Mutations in an antibody Fv against a Paraglaciecola STAS/SEC14 domain-containing protein

The starting Fv covered one face of a helix, a neighbouring strand and nearby acidic loops on its target, a STAS/SEC14 domain-containing protein from Paraglaciecola. All structures were modelled, and every binding outcome was predicted from those models rather than measured.

Target: MNMTKPLDDSPAHFKIRISERLIVVRTKGTWTLQTDMAYLSELGEAMHSMRGNTWAVLVDMRGWVVPETVSSSPFKLKAQLDRRNQKLECWIVDDMEQGNALLPYFQASGIVPKRFLDPTDAIAYLHHAKFVNDKVSFEQLNGLLERD

Starting Fv: VH: DVQLQESGPSLVKPSQTLSLTCSVTGDSVKYSSFSWIRKFPGNRLEYMGYVSYLGSKYYNPSLKSRISITRDTSKNQYYLDLNSVTTEDTATYYCANYSFSYWGQGTLVTVSA VL: DIVLTQSPATLSVTPGNSVSLSCRASQSIEHDLHWYQQKSHESPRLLIKYVTYLMSGIPSRFRGRGRGTRFRLSINSVETEDFGMYFCQQSENKPQTFGGGTKLEIK

Folding the sequences together gives this model.
């Protein structure tokens, strides 16, 4: 089994890809405020590029740790992303409590993030919801969903 | 290529503790969380609970005071303990991964005096 | 607990004909409905996740549909290997629950 989130010394990292109406996010490692602010900026740009459509977001956050000093920092001046056309938020998680610190950011949108311990379940859910189709290559999603 | 196998006694007396082991072979860190499910005579299935890789647990409230699900990750083994059993606990017990894409073969446990 | 009511309890069909099995939930479960097959002396086999997602290795003659409280599993041109028990299962609310099953048998 891979390391638990407090003991994971992987480099802080994120990757964002867009496949049609799906924003696919991979996050890992123990983040600093600098990494978190860069992530929010890049995610905000990805969401802006989706204007005129509805979209979903898939976040593979296995191995991701955001210390309380980062998540509660007074420097998070851009705490709200524009999620008005977002329909779904799906999280692939190490356990079902992961991401609780992110939930306040979804209150205004009314989106309730859905957690999956198994990436296959997340893909099945998104396929049913029509955010994964024949144009989204399984290899592209697997590449982002695989652990190092 | 994940395989699960239940093991334990096939006969348990009322008031005793039913203890079962699920042994997992094959590799996948993606399938680190496991559940126990039972099937009663008459084809009724009941979800019992799970344990995650990180040790988070969930138990069906109908069983909450009697059930314990634990693990030994060094052995890839997952355990079910059900206390104070009665004849109503006679069932086939399965372990499965969290997504239910892999199931063990099941083991029949009869609770009888 | 969310109750899933499957109907009919038993469905007799001649191989080659098509069938539809019903699962009704006591309250909305949105799209969190899954289907399993269980043949005699075997463990359950996952067929479909989230109403419509056909698992790898499951024949395309199986299809699911529905939302909210009403769901169906269709089997187009039933084959002899399809006979057995079928269960629906919901994961919207804990505890997860299963339907009582439909027995598909040869006519």
């Amino acid at each position: 089994m891979n390391m638990t989130k407090p003991l994971d010394d992987s480099p802080a990292h994120f990757k964002i890809r867009i496949s049609e109406r799906l924003i696919v996010v991979r996050t890992k490692g123990t983040w600093t405020l600098q990494t978190d602010m860069a992530y929010l900026s890049e995610l905000g740009e990805a969401m802006h590029s989706m204007r005129g459509n509805t979209w979903a977001v898939l976040v593979d956050m296995r191995g991701w740790v955001v210390p309380e000093t980062v998540s509660s920092s007074p420097f998070k001046l851009k705490a709200q992303l524009d999620r008005r056309n977002q329909k779904l938020e799906c999280w692939i998680v190490d356990d079902m409590e992961q991401g609780n610190a992110l939930l306040p950011y979804f209150q205004a949108s009314g989106i309730v993030p859905k957690r999956f311990l198994d990436p296959t379940d997340a893909i099945a859910y998104l396929h049913h919801a029509k955010f994964v189709n024949d144009k989204v290559s399984f290899e592209q999603l697997n590449g982002l969903l695989e652990r190092d | 290529d994940v395989q699960l196998q239940e093991s334990g006694p096939s006969l348990v007396k009322p008031s005793q503790t039913l203890s079962l082991t699920c042994s997992v072979t094959g590799d996948s860190v993606k399938y680190s969380s496991f559940s126990w499910i039972r099937k009663f005579p008459g084809n009724r299935l009941e979800y019992m609970g799970y344990v995650s890789y990180l040790g988070s647990k969930y138990y069906n409230p109908s069983l909450k005071s009697r059930i314990s699900i634990t693990r030994d990750t060094s052995k890839n083994q997952y355990y079910l303990d059900l206390n104070s059993v009665t004849t109503e606990d006679t069932a086939t017990y399965y372990c499965a991964n969290y997504s239910f894409s892999y199931w063990g073969q099941g083991t029949l446990v009869t609770v009888s005096a | 607990d969310i109750v899933l009511t499957q109907s009919p309890a038993t469905l007799s069909v001649t191989p080659g004909n098509s069938v539809s099995l019903s699962c009704r939930a006591s309250q909305s479960i949105e799209h969190d409905l899954h289907w399993y097959q269980q043949k005699s002396h075997e463990s359950p086999r996952l067929l479909i996740k989230y109403v419509t997602y056909l698992m790898s290795g499951i024949p395309s003659r199986f299809r699911g549909r529905g939302r909210g409280t009403r769901f169906r599993l269709s089997i187009n041109s039933v084959e002899t290997e399809d006979f057995g028990m079928y269960f629906c299962q919901q994961s919207e609310n804990k505890p997860q629950t299963f339907g009582g099953g439909t027995k598909l048998e040869i006519k």

Binder residues carry the prefix H: (heavy chain) or L: (light chain), and target residues have none. Numbering is sequential along each chain and follows no antibody scheme. Each mutant was built from and compared with the parent, the best design up to that point.

(1) Variant H:K30Y + H:S99N + L:H31T + L:T52L showed a large loss in predicted affinity. In the parent, H:S99 hydrogen-bonded to D118, L:H31 lay against H128 and L:T52 hydrogen-bonded to it, while H:K30 had no stable contact. The mutant could not be placed reliably, and no single mutation could be blamed.

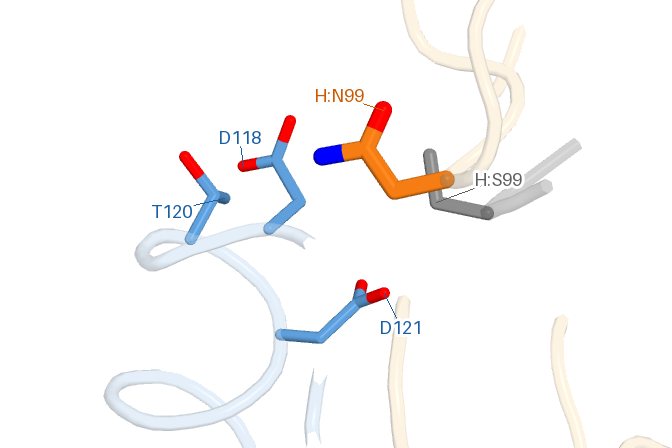
H:S99N near D118, T120 and D121, with the old side chain gray, the new one orange and target residues blue, as in all close-ups. Dashes in these pictures mark polar contacts in a single prediction; a bond that most other predictions lack is treated as absent in the text.

(2) Once H:V29D + H:Y53F + H:S56Q + H:S99K was introduced, binding was expected to fall sharply. Apart from H:S56 grazing D95, only H:S99 among these residues had engaged the target. Disrupting its hydrogen bond to D118 was a plausible cause, but the mutant's pose was too uncertain to tell.

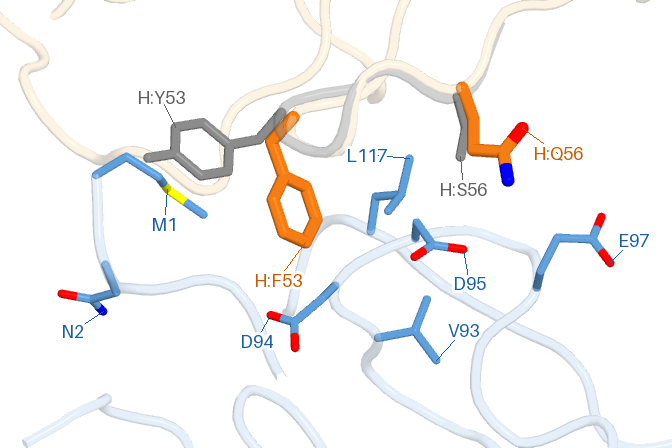
H:Y53F and H:S56Q overlaid on the parent's pose, near D94, D95 and L117.

(3) With L:Y50N, the binder was predicted to hold the target far less firmly. This CDR-L2 tyrosine had rested against F116, D121, A124 and Y125 and made a backbone hydrogen bond with H128. No dependable pose emerged, but asparagine was probably too small to span strand and helix as the ring had.

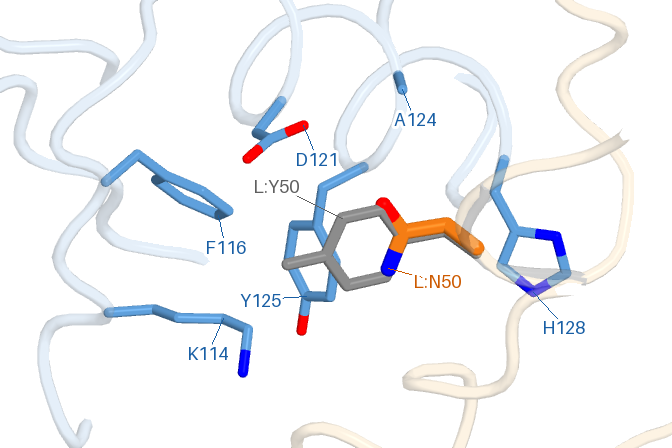
L:Y50N overlaid on the parent's pose, with F116, D121, A124, Y125 and H128.

(4) For H:L54Y, computed affinity worsened. The CDR-H2 leucine had sat against T4 and D94. A larger, more rigid side chain may have fitted poorly there, although the new contacts could not be established.

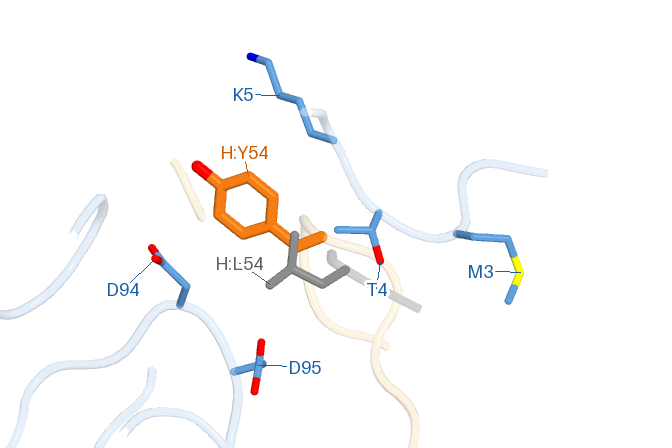
H:L54Y near T4, D94 and D95.

(5) On assessment, H:L54Y + H:Y98F + L:Y50F + L:T52N fell far short of the parent in predicted binding. It repeated the previous mutation, removed hydroxyls from the tyrosines facing L117 and the helix, and replaced a hydrogen-bond partner of H128. The deeper loss suggested an added cost from the other three mutations, but there was no reliable pose to locate it.

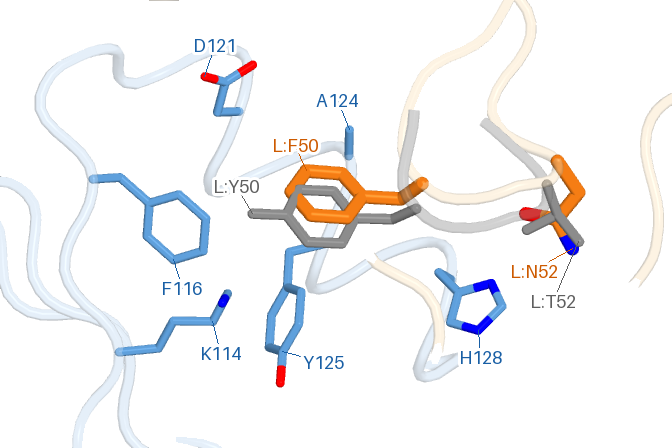
L:Y50F and L:T52N near F116, D121, Y125 and H128.

(6) H:L54F was predicted to be detrimental to binding. As with tyrosine, the model gave no trustworthy replacement for leucine's contacts with T4 and D94. Since both aromatics fared worse, the ring seemed a likelier problem than the hydroxyl.

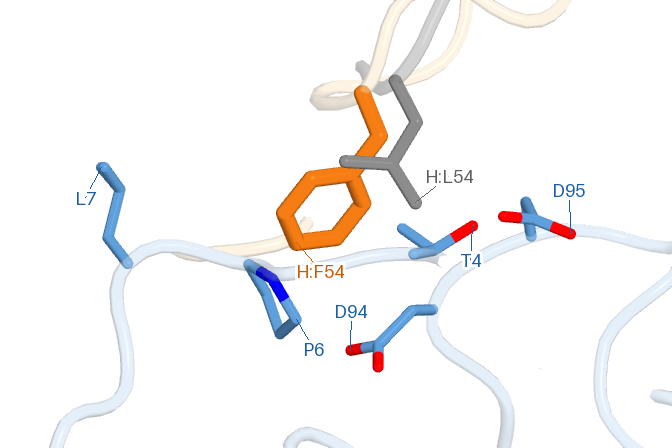
H:L54F near T4, P6, L7 and D94.

(7) Variant H:Y53R showed a large gain in predicted affinity and became the parent. The CDR-H2 tyrosine had made no lasting contact, whereas arginine lay against R62 and D94 and formed a salt bridge with D94. The new ion pair and packing apparently outweighed any repulsion from the similarly charged R62.

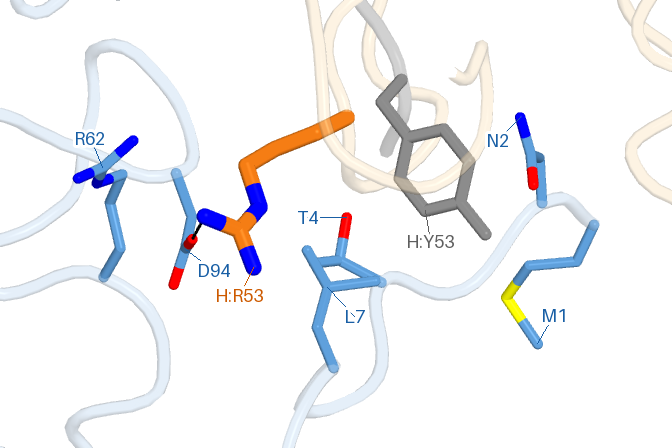
H:Y53R near R62 and D94.

(8) Once H:K30R + H:S99G + L:V51S + L:Y53G was introduced, binding was expected to decrease, and the parent was kept. H:R30 lost a faint contact with L7, and H:G99 held D118 only through a backbone hydrogen bond. L:S51 no longer touched H128, and L:G53 merely grazed H127 where tyrosine had covered A124 and H127. The binder shifted, gaining hydrogen bonds from H:N97 to D118 and L:Y50 to D121, but losing contacts of L:H31 and L:T52 with H128 and the packing of H:R53 against D94. The new bonds presumably did not repay the lost side-chain surface.

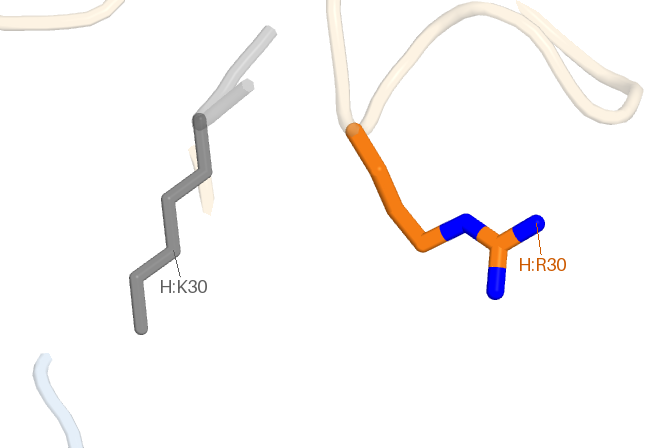
H:K30R, with the parent overlaid on the mutant's pose and no target residue close enough to draw.

(9) With H:S33W + H:R53L + H:L54Y + H:S56R, the binder was predicted to hold the target much less firmly. In the parent, H:S33 touched L117, H:R53 and H:L54 met D94, and H:S56 brushed D95. The mutant's placement was uncertain. Leucine could not keep the D94 salt bridge, and H:L54Y had already been unfavorable alone, so the loss said little about the other two mutations.

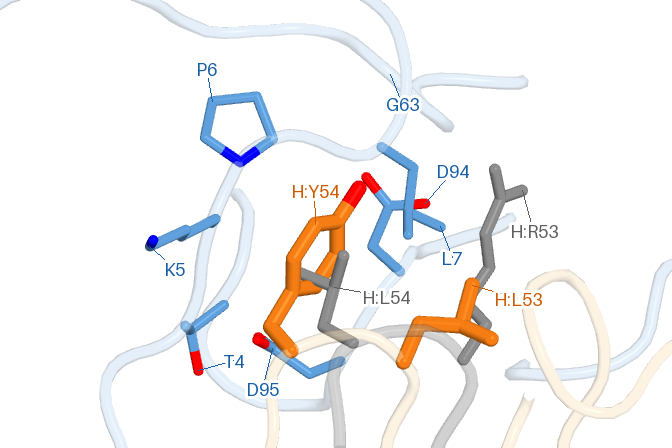
H:L54Y and H:R53L overlaid on the parent's pose, near T4, L7, D94 and D95.

(10) For L:K49Q, modelled affinity worsened. This framework lysine had formed a salt bridge with D121 on the helix, whereas glutamine hydrogen-bonded to D121 and touched A124. Elsewhere, contacts with D95 and D118 were added, while H:R53 stopped packing against D94. A neutral hydrogen bond appeared to be an inadequate substitute for the charge pair.

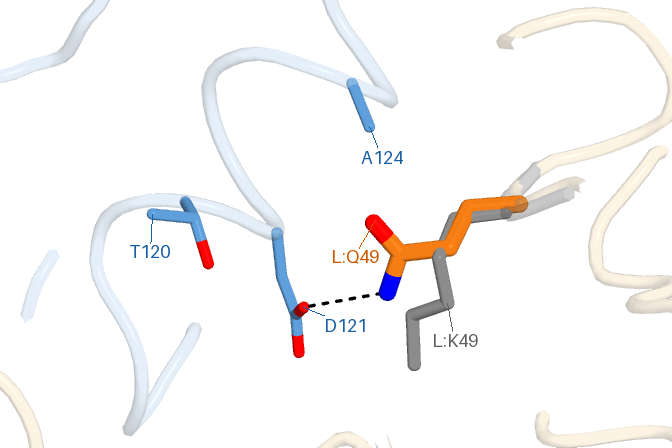
L:K49Q near T120, D121 and A124.

(11) Assessed alone, H:S99K greatly underperformed the parent in predicted binding. The CDR-H3 serine had fitted against D118 and hydrogen-bonded to it, and lysine yielded no credible pose. Although its charge complemented the aspartate, it was probably too long for the site. Every mutant replacing this serine, whether with lysine, asparagine or glycine, had fared worse, but only this one isolated the position.

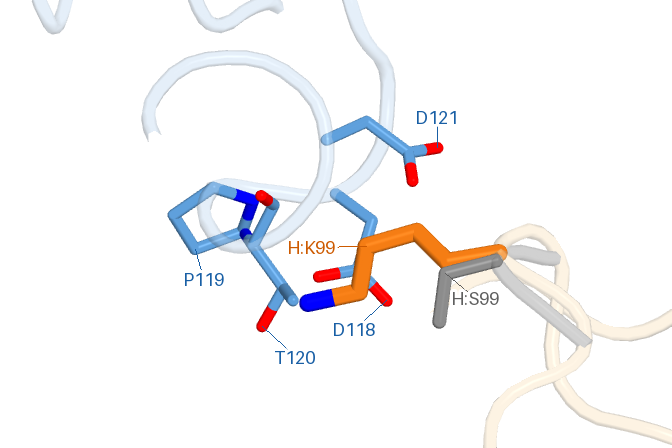
H:S99K overlaid on the parent's pose, near D118, P119, T120 and D121.

(12) H:F34W + H:S52N + H:S56R + L:E92R was predicted to benefit binding, and all four mutations were carried forward. The two CDR-H2 serines had only skimmed the target. H:N52 now hydrogen-bonded to D95 and the backbone of D94 and touched L117, while H:R56 lay against D95 in a salt bridge. Position H:34 made no stable contact before or after, and L:E92R brought a positive charge near the positive K114. Better reach to the acidic loop was the likeliest explanation, though no mutation was tested separately.

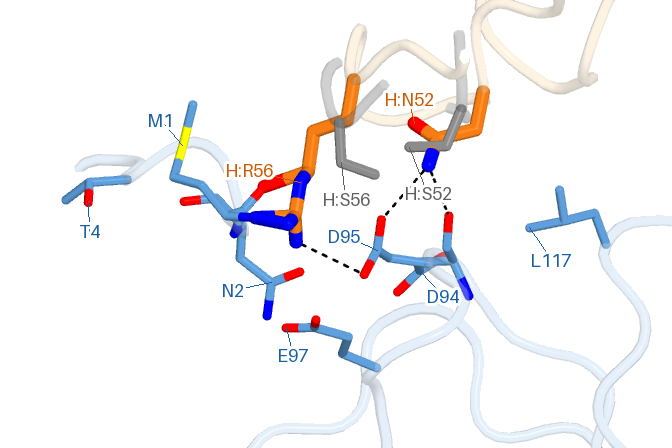
H:S52N and H:S56R near D94, D95 and L117.

(13) Once L:V51G was introduced, binding was expected to decrease relative to the new parent. Valine had rested on H128, which glycine did not reach, and neighbouring L:T52 lost its packing there too. Together with the contact lost by serine in mutant 8, this suggested that H128 favored some nonpolar bulk at this position.

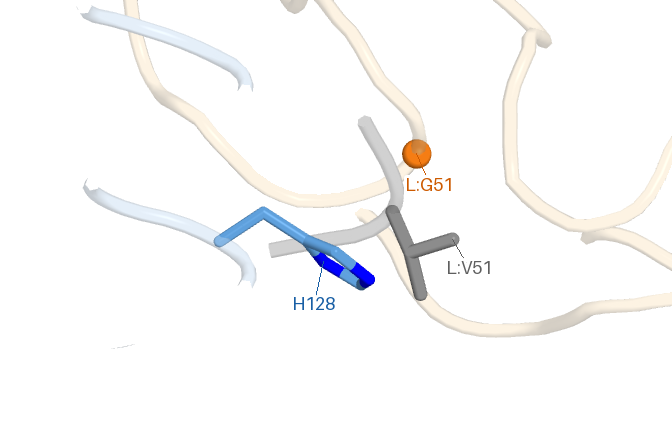
L:V51G beside H128.

(14) With L:Y53F, the binder was predicted to hold the target about as firmly, and tyrosine was retained. Both rings covered A124 and H127, so the hydroxyl seemed to contribute little on this part of the helix.

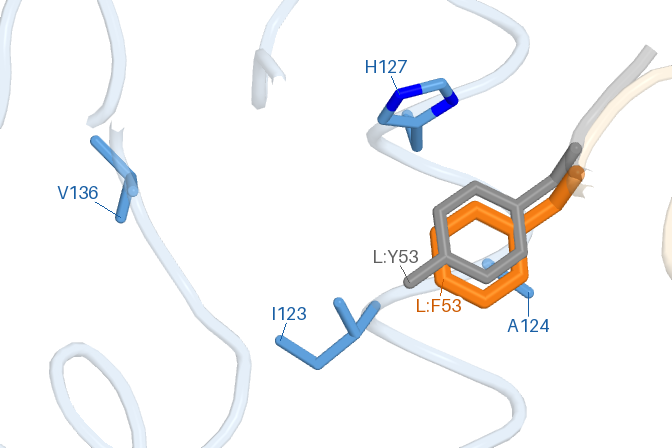
L:Y53F near I123, A124 and H127.

(15) For L:H31V, computed affinity improved, and the mutant became the parent. The CDR-L1 histidine had packed against H128 alone, while valine met both Y125 and H128. A compact, branched, nonpolar side chain probably fitted better against the two rings.

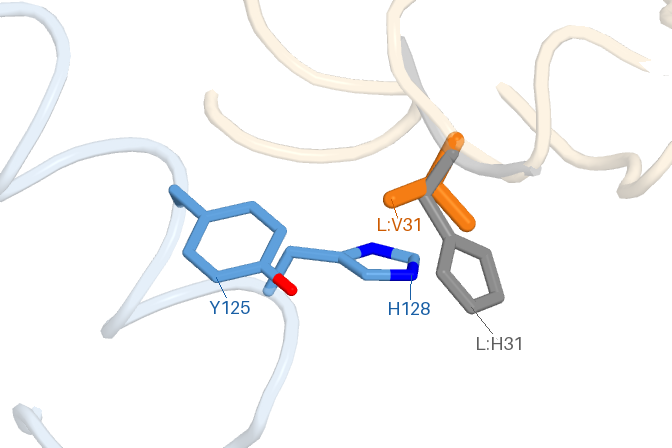
L:H31V beside Y125 and H128.

(16) On assessment, H:F100M performed much like the parent in predicted binding and was not adopted. Neither side chain at this CDR-H3 position made a persistent contact with the target, consistent with a neutral exchange of hydrophobic residues.

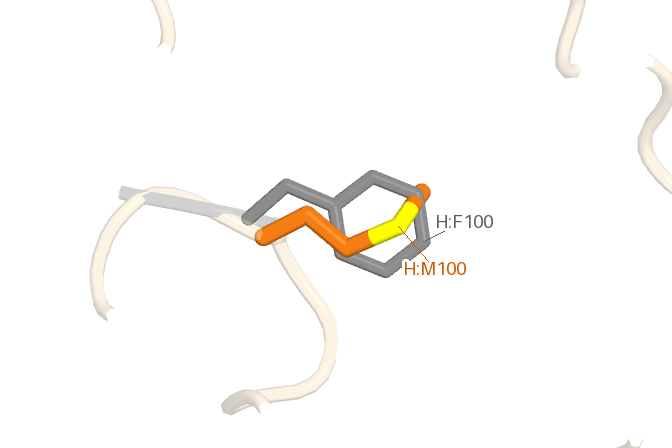
H:F100M, with no target residue close enough to draw.

The best design overall was mutant 15, which carried H:F34W + H:S52N + H:Y53R + H:S56R + L:H31V + L:E92R. Its interface was modelled with confidence, and its predicted binding was far better than that of the starting Fv.

Final Fv: VH: DVQLQESGPSLVKPSQTLSLTCSVTGDSVKYSSWSWIRKFPGNRLEYMGYVNRLGRKYYNPSLKSRISITRDTSKNQYYLDLNSVTTEDTATYYCANYSFSYWGQGTLVTVSA VL: DIVLTQSPATLSVTPGNSVSLSCRASQSIEVDLHWYQQKSHESPRLLIKYVTYLMSGIPSRFRGRGRGTRFRLSINSVETEDFGMYFCQQSRNKPQTFGGGTKLEIK

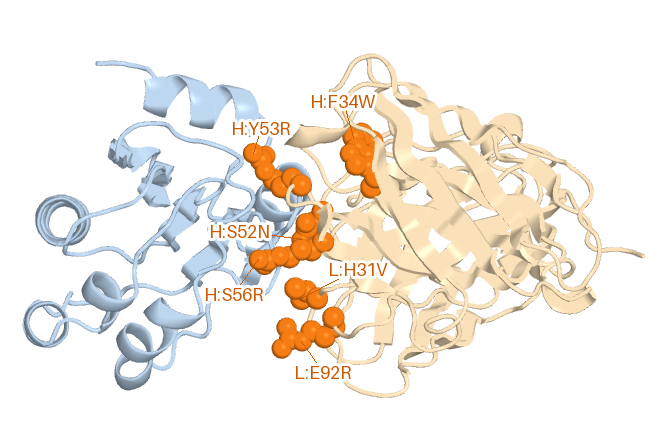
The final complex, with the target pale blue, the binder pale orange and side chains that differ from the start as orange spheres.

The predictions favored a binder that met the target's aspartates with well-placed positive charges and hydrogen bonds: arginine at H:53 for D94, lysine at L:49 for D121 and, on the evidence of one combined mutant, asparagine at H:52 and arginine at H:56 for D95. D118 was better served by a small serine at H:99 than by lysine. In the final model, H:S33, H:Y50 and H:Y98 also surrounded L117, and L:D32 paired with K114, though none of these was varied alone.

Along the helix, the predictions favored close packing, with tyrosine at L:50, tyrosine or phenylalanine at L:53, and valines at L:31 and L:51 against H128, to which L:T52 added a hydrogen bond. They disfavored aromatic rings in place of leucine at H:54, lysine at H:99, loss of the charge at L:49, and trimming the side chains at L:50 or L:51.